The starting design is an antibody Fv that sits against the helices of a bacterial PE family protein. Every structure and binding change described here comes from computer prediction, with nothing measured at the bench.

The target: MFKIEGLEELQQELEEASNAMKGLDGTLGTVSFNPSDPASIEAAIAEFNRLIDERLGMYARNTLVAPLVDQMKEQYRAAILEQAAGARLKGDNG

The starting design: VH: QVQLVQSGAEVKKPGESLKISCKGSGYTFTDYWIGWVRQKPGKGLEWVGIIYPGGSQTRYSPSFQGLVTFSADKSSSTAYLQWSSLQASDTAIYYCARPLSGFFPGALAVWGQGTTVTVSS VL: QSVLTQPPSASGTPGQRVTISCSGGSSNIAVLLINWYQQLPATAPKLLIYNDDERPSGVSDRFSGSKSGTSASLAISGLQSVDEADYFCAAGAFFVPYVLFGGGTKLTVL

A model of the two together, with the target as the first chain:
Amino acid sequence: MFKIEGLEELQQELEEASNAMKGLDGTLGTVSFNPSDPASIEAAIAEFNRLIDERLGMYARNTLVAPLVDQMKEQYRAAILEQAAGARLKGDNG
Amino acid sequence: QVQLVQSGAEVKKPGESLKISCKGSGYTFTDYWIGWVRQKPGKGLEWVGIIYPGGSQTRYSPSFQGLVTFSADKSSSTAYLQWSSLQASDTAIYYCARPLSGFFPGALAVWGQGTTVTVSS
Amino acid sequence: QSVLTQPPSASGTPGQRVTISCSGGSSNIAVLLINWYQQLPATAPKLLIYNDDERPSGVSDRFSGSKSGTSASLAISGLQSVDEADYFCAAGAFFVPYVLFGGGTKLTVL
């Protein structure tokens, strides 16, 4: 009985979260940077953070979306830095 | 290949504690969420929750919030599901499962064999 | 108990095409991603379909998924006795680490 009460609320929040996430991968895909340029890397990280906040900020009360904001920011930051490290190694072989 | 291997069956009494394990192999353990799914005898699948070992983030179904605890050990590539006080209603098979990818963390692609937990007086 | 509704049972004879429905009732499942799982007797579930209609590597093309409006369907063509199992729909969303399971459908092959 107690468990059933939470599932309808979870489904409603999941529907809202799904709408929030629609097209976000495409929007984030518009960010470009020069992996060999530290200033360009910093600008890309800042732009990813801004786009995530812009899209997901209005969902701050959604219990599924709110905790994803920091995780997504960190995942994209890590991906950018990893790509930049790989580009330096590839450029040396160049 | 990618595998999830779970600890063996447990027979317990109400009020006892329990910690069951799910060991991942064949992939980078910290890159993927690990989901937990319960199936009571003769019943359907219930999502218990999920853990991201790489960042120690956990998400619980509202039905299980406060009733179980997830943890993970990065060095042994093992996720854990833990009860502080079992009830007879916890009798079920518990599966761990890894999602297809970070883009589809709800699509559980790799499953452990299940751990049967029996709680009876 | 499930917020996703499936018929409790379905049946067919070998060679037939069978469909299993999944409905959100008052929920708008058109905005959700629907996955399907097969559970053979005494085994762990297996992912058959994800993202409404995509098959993981190694899943037979006899299995297909679709979604229209407020309902999703799993279709099994060329039904075989080995398809006798429980089938579960589940709802999720891109990036979101949450799963909502349907109640399941027991498929009997006559």

Residues are numbered sequentially along each chain, not by an antibody scheme. The light-chain CDR3 loop lies across a hydrophobic stretch of the target formed by L10, L14, M21, L64, L68 and M72. Light-chain CDR1 runs beside it, along the target's Q11, E15, S18 and N19, while the heavy chain reaches the target's G6, L10, P67 and Q71.

Heavy-chain W33 rests against the target's Q71. Does swapping W to A at position 33 give tighter binding than the starting design? No, binding is predicted to be less tight. The design has no reliable pose, so the reason is an inference: alanine probably leaves a gap where the broad ring was.

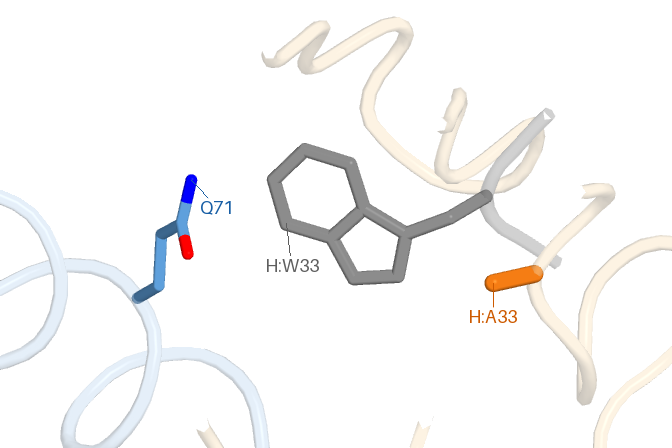
Heavy-chain W to A at position 33, with the old side chain in gray, the new one in orange and the target's Q71 in blue. Dashes in these pictures mark polar contacts in a single prediction; a bond that most other predictions lack is treated as absent in the text.

Light-chain P97 touches the target's L68. Is it true that P to W at position 97 would impair recognition? True, predicted recognition suffers, and the antibody cannot be placed with confidence. Tryptophan may be too bulky here, and the loop may miss the backbone constraint that proline supplies.

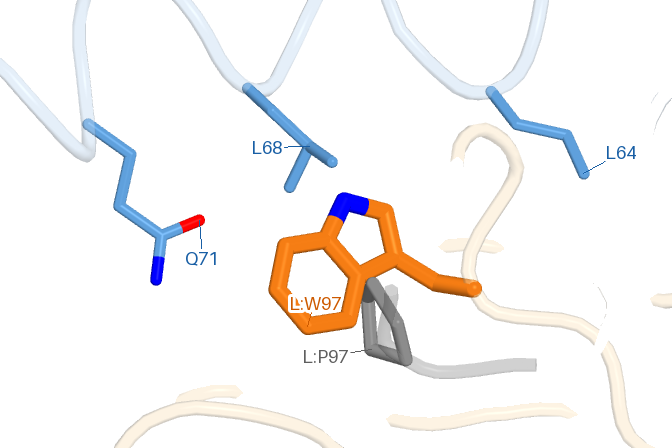
Light-chain P to W at position 97, laid onto the earlier design's pose beside the target's L64, L68 and Q71.

Light-chain N28 has a backbone hydrogen bond with the target's E15, and light-chain L100 lies against the target's Q11 and L14. Should we worry about pairing N to L at position 28 with L to R at position 100? Yes, binding is predicted to worsen, and no dependable pose emerges. Burying a charge beside a leucine could be costly, but the two swaps cannot be judged separately.

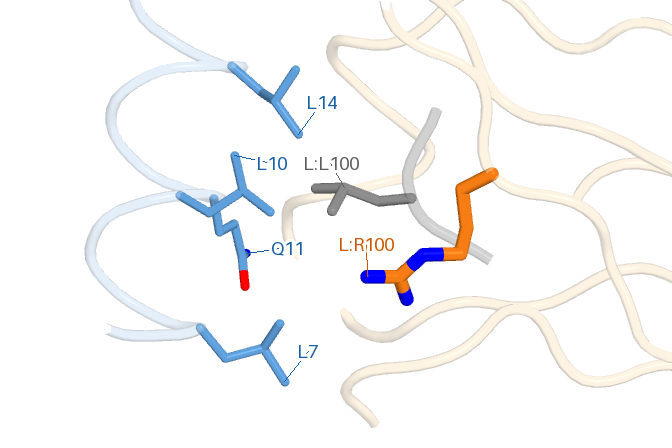
Light-chain L to R at position 100, with the target's L7, L10, Q11 and L14.

Light-chain V31 touches the target's E15 and N19 and makes a backbone hydrogen bond to its S18. Does V to S at position 31 sacrifice binding strength? No, predicted strength improves greatly, and this becomes the best design so far.

Serine keeps the backbone bond and drops the other contacts. Elsewhere, heavy-chain G102 gains a backbone hydrogen bond to target Q75, heavy-chain P62 meets target I4, and light-chain F94 meets target M21, while light-chain N28 loses its bond to target E15. A small polar side chain probably suits this polar patch better, letting the whole antibody settle.

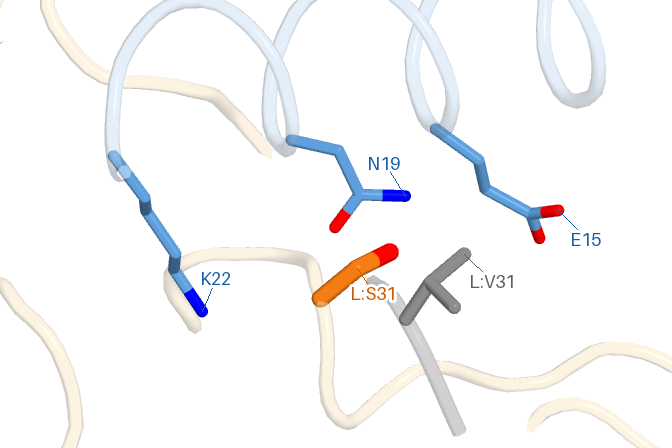
Light-chain V to S at position 31, with the target's E15, N19 and K22.

In this design, light-chain F95 nestles among the target's M21, L68, Q71, M72 and Q75. Would F to V at position 95 disrupt binding? Yes, modelled binding is severely disrupted, leaving no trustworthy pose. A short, branched valine probably cannot span the surface that the aromatic ring covers.

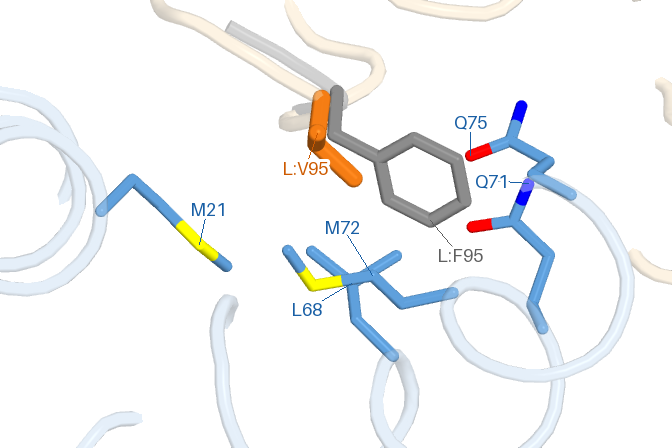
Light-chain F to V at position 95, with the target's M21, L68, Q71, M72 and Q75.

Heavy-chain Y52 leans on the target's Q71, while light-chain L33 has no consistent target contact. How does a design with Y to R at position 52 and L to F at position 33 stack up against the best so far? Far behind it in predicted binding, with its placement uncertain. Losing the tyrosine ring or crowding the light-chain loops could each be responsible.

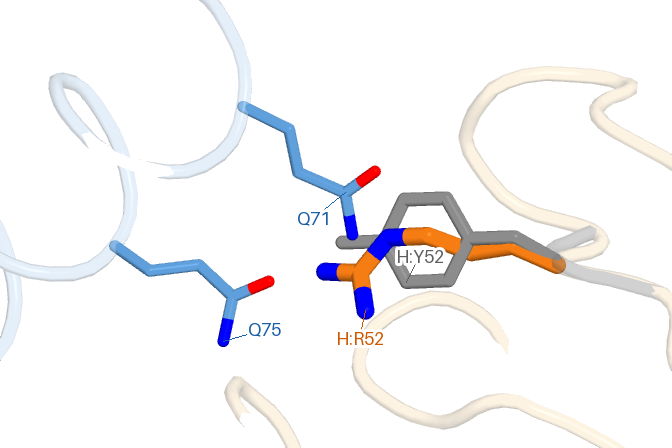
Heavy-chain Y to R at position 52, laid onto the earlier design's pose beside the target's Q71 and Q75.

Light-chain Y98 contacts the target's L10 and L64. Does Y to L at position 98 bind more tightly than the best design so far? No, it is predicted to bind about as tightly, and the swap is not kept. Leucine touches the target's L10 and L14, while heavy-chain R59 picks up target L64. Either hydrophobic side chain seems to serve among these leucines.

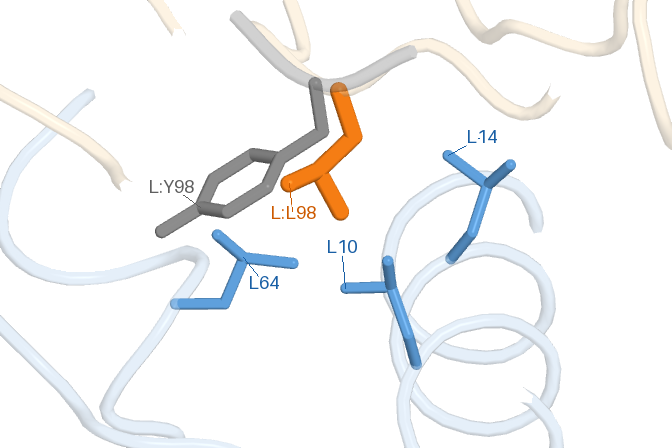
Light-chain Y to L at position 98, with the target's L10, L14 and L64.

Heavy-chain R59 only grazes the target's P67 and L68, whereas light-chain L100 sits against the target's L10, Q11 and L14. Is it true that R to S at position 59 with L to M at position 100 would impair recognition? True, computed recognition falls sharply, and no clear pose remains. Flexible methionine may fit less snugly than leucine, though losing the arginine could matter too.

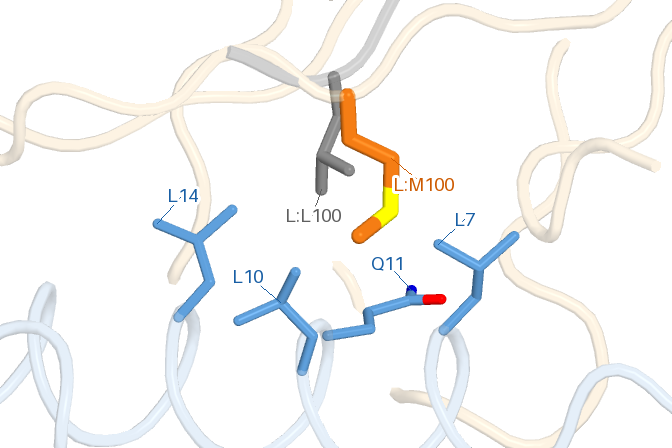
Light-chain L to M at position 100, with the target's L7, L10, Q11 and L14.

Back at light-chain F95, the ring bridges the target's M21 and the helix running from L68 to Q75. Is F to G at position 95 cause for worry? Yes, binding is predicted to worsen. Glycine merely brushes target M21 and L68, and heavy-chain hydrogen bonds to target Q71 and Q75 disappear. Heavy-chain F104 gains contact with target M72 and Y76, which may explain why glycine costs less than valine.

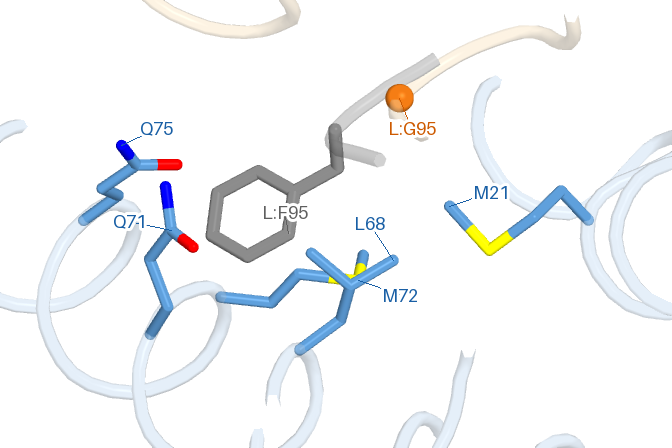
Light-chain F to G at position 95, with the target's M21, L68, Q71, M72 and Q75.

Heavy-chain G54 makes no lasting contact with the target. Does G to D at position 54 give up binding strength? No, predicted strength improves, and the swap joins light-chain S31 in the best design so far. Aspartate makes no lasting contact either, and heavy-chain G102 loses its bond to target Q75, so the contacts do not explain the gain.

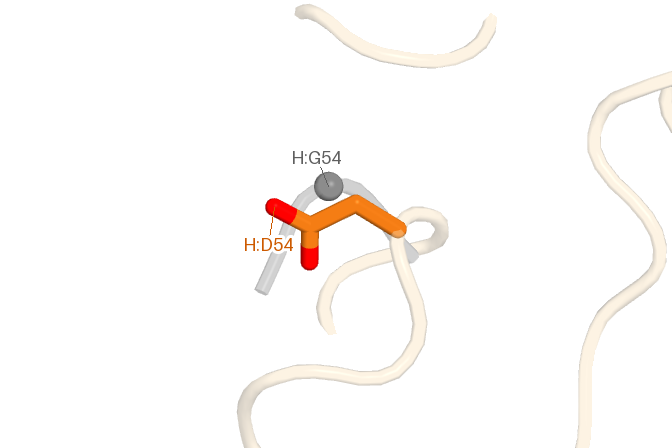
Heavy-chain G to D at position 54, with no target residue close enough to draw.

Heavy-chain Q57 forms a hydrogen bond with the target's Q71. Would Q to L at position 57 disrupt binding? Yes, binding is expected to weaken. Leucine only skims the target's P67, L68 and Q71, and the likely cost is the hydrogen bond, which its nonpolar side chain cannot make.

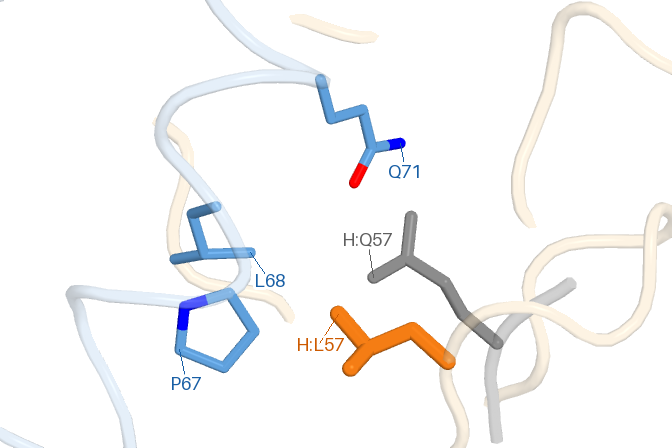
Heavy-chain Q to L at position 57, with the target's P67, L68 and Q71.

Light-chain F94 lies against the target's M21, L24 and D25. How does F to Y at position 94 compare with the best design so far? Roughly level in predicted binding, so it is not adopted here. Tyrosine keeps those contacts and adds a hydrogen bond to target Y76, which may only repay the cost of taking its hydroxyl out of water.

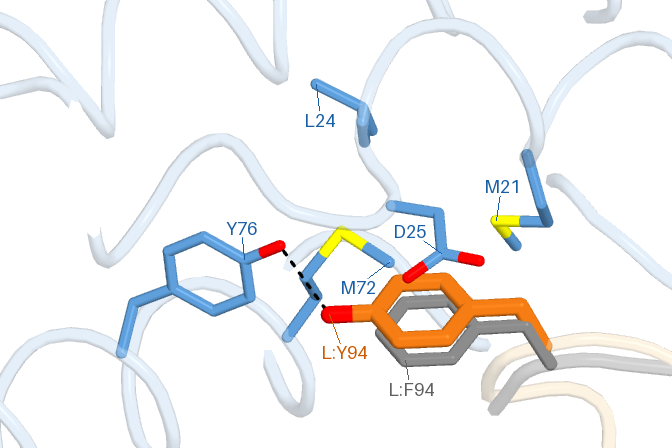
Light-chain F to Y at position 94, with the target's M21, L24, D25, M72 and Y76.

Light-chain F94 covers that same patch, and light-chain P97 touches the target's L68. Does F to Y at position 94 with P to L at position 97 bind more tightly? No, far less tightly, by prediction. Leucine still reaches target L68, but the tyrosine now only grazes target M21, and heavy-chain Q57 loses its hydrogen bond. Since the tyrosine alone is neutral, replacing proline looks responsible, probably by changing the loop's shape.

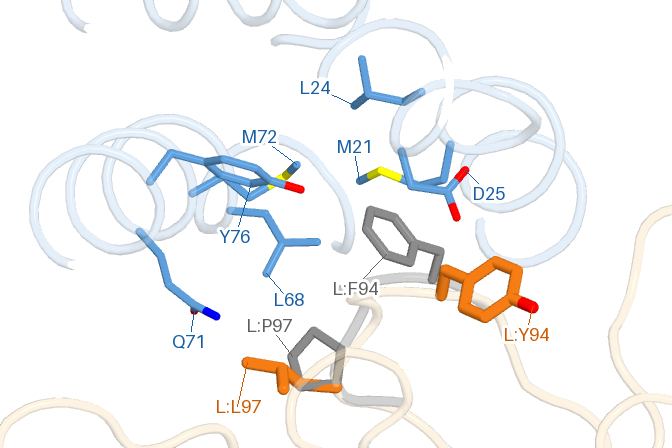
Light-chain F to Y at position 94 and P to L at position 97, with target residues including M21, L68 and Y76.

Light-chain S27 hydrogen-bonds to the target's Q11, and light-chain L32 rests on the target's L14 and E15. Is it true that S to D at position 27 with L to I at position 32 would impair recognition? True, modelled recognition declines. Isoleucine keeps the same partners, but aspartate loses the hydrogen bond and brings a negative charge near target E15. Repulsion is a plausible cause, although neither swap is tested alone.

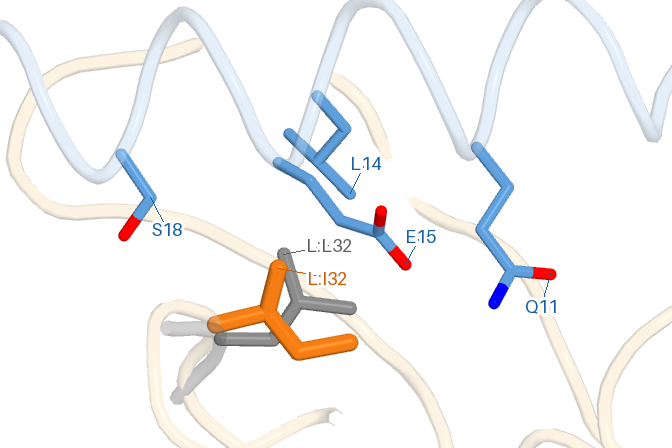
Light-chain L to I at position 32, with the target's Q11, L14, E15 and S18.

Light-chain G92 just brushes the target's L14, and light-chain F94 contacts the target's M21, L24 and D25. Should we worry about G to S at position 92 with F to Y at position 94? No, the pair is predicted to enhance binding, and both swaps carry forward.

Serine still only brushes target L14, while tyrosine bonds to target Y76. Heavy-chain W33 regains target Q71, and heavy-chain G102 regains its bond to target Q75. With tyrosine neutral alone, serine appears to make the difference, perhaps by steadying the loop, though it may need the tyrosine to do so.

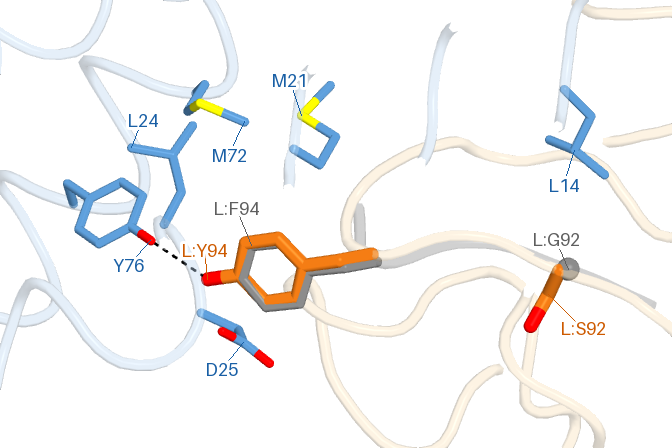
Light-chain G to S at position 92 and F to Y at position 94, with target residues including L14, M21 and Y76.

Light-chain L32 touches the target's L14 and E15, and light-chain A93 touches the target's L14 and S18. Does L to V at position 32 with A to P at position 93 sacrifice strength? Yes, predicted strength drops steeply, and no convincing pose is found. Valine may fall short of the helix or proline may distort the loop, but the design cannot tell us which.

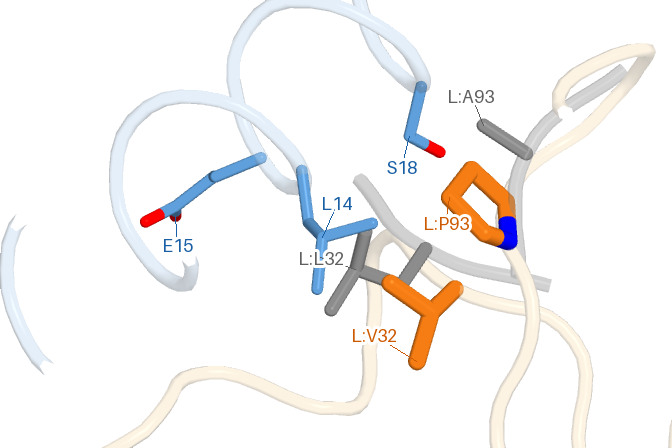
Light-chain L to V at position 32 and A to P at position 93, with the target's L14, E15 and S18.

The best design overall carries heavy-chain G to D at position 54, plus light-chain V to S at position 31, G to S at position 92 and F to Y at position 94. Its interface is modelled with confidence, and its predicted binding is far better than the starting design's.

Its sequence: VH: QVQLVQSGAEVKKPGESLKISCKGSGYTFTDYWIGWVRQKPGKGLEWVGIIYPDGSQTRYSPSFQGLVTFSADKSSSTAYLQWSSLQASDTAIYYCARPLSGFFPGALAVWGQGTTVTVSS VL: QSVLTQPPSASGTPGQRVTISCSGGSSNIASLLINWYQQLPATAPKLLIYNDDERPSGVSDRFSGSKSGTSASLAISGLQSVDEADYFCAASAYFVPYVLFGGGTKLTVL

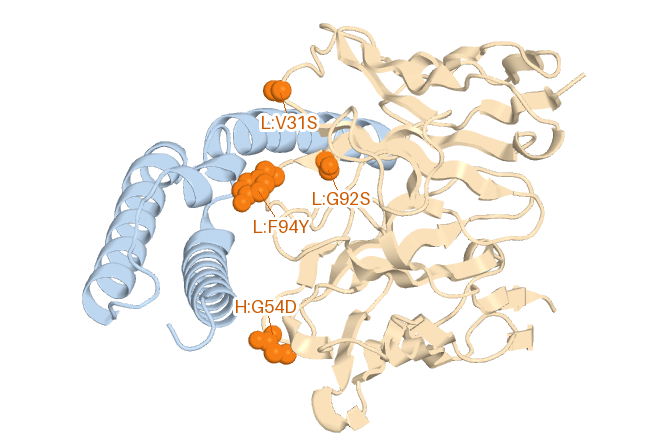
The whole final complex, with the target in pale blue, the antibody in pale orange and the side chains that differ from the start as orange spheres.

Against this target, the predictions favor a hydrophobic light-chain CDR3 that holds its shape. That means phenylalanine at light-chain position 95, between the target's M21 and M72, and proline at light-chain position 97, against the target's L68. In the same loop, position 94 accepts phenylalanine or tyrosine, doing best as tyrosine alongside serine at 92, and position 98 accepts tyrosine or leucine. Light-chain L32, A93 and L100 cover the target's L14 and look worth keeping, though the evidence comes only from paired swaps.

Around that core, the predictions favor polar side chains: serine at light-chain position 31 near target S18, glutamine at heavy-chain position 57 to bond with target Q71 and, for unclear reasons, aspartate at heavy-chain position 54. They argue against shrinking light-chain F95 or heavy-chain W33 and against replacing light-chain P97. More tentatively, they discourage putting a charge among the target's leucines or an acidic side chain beside its E15.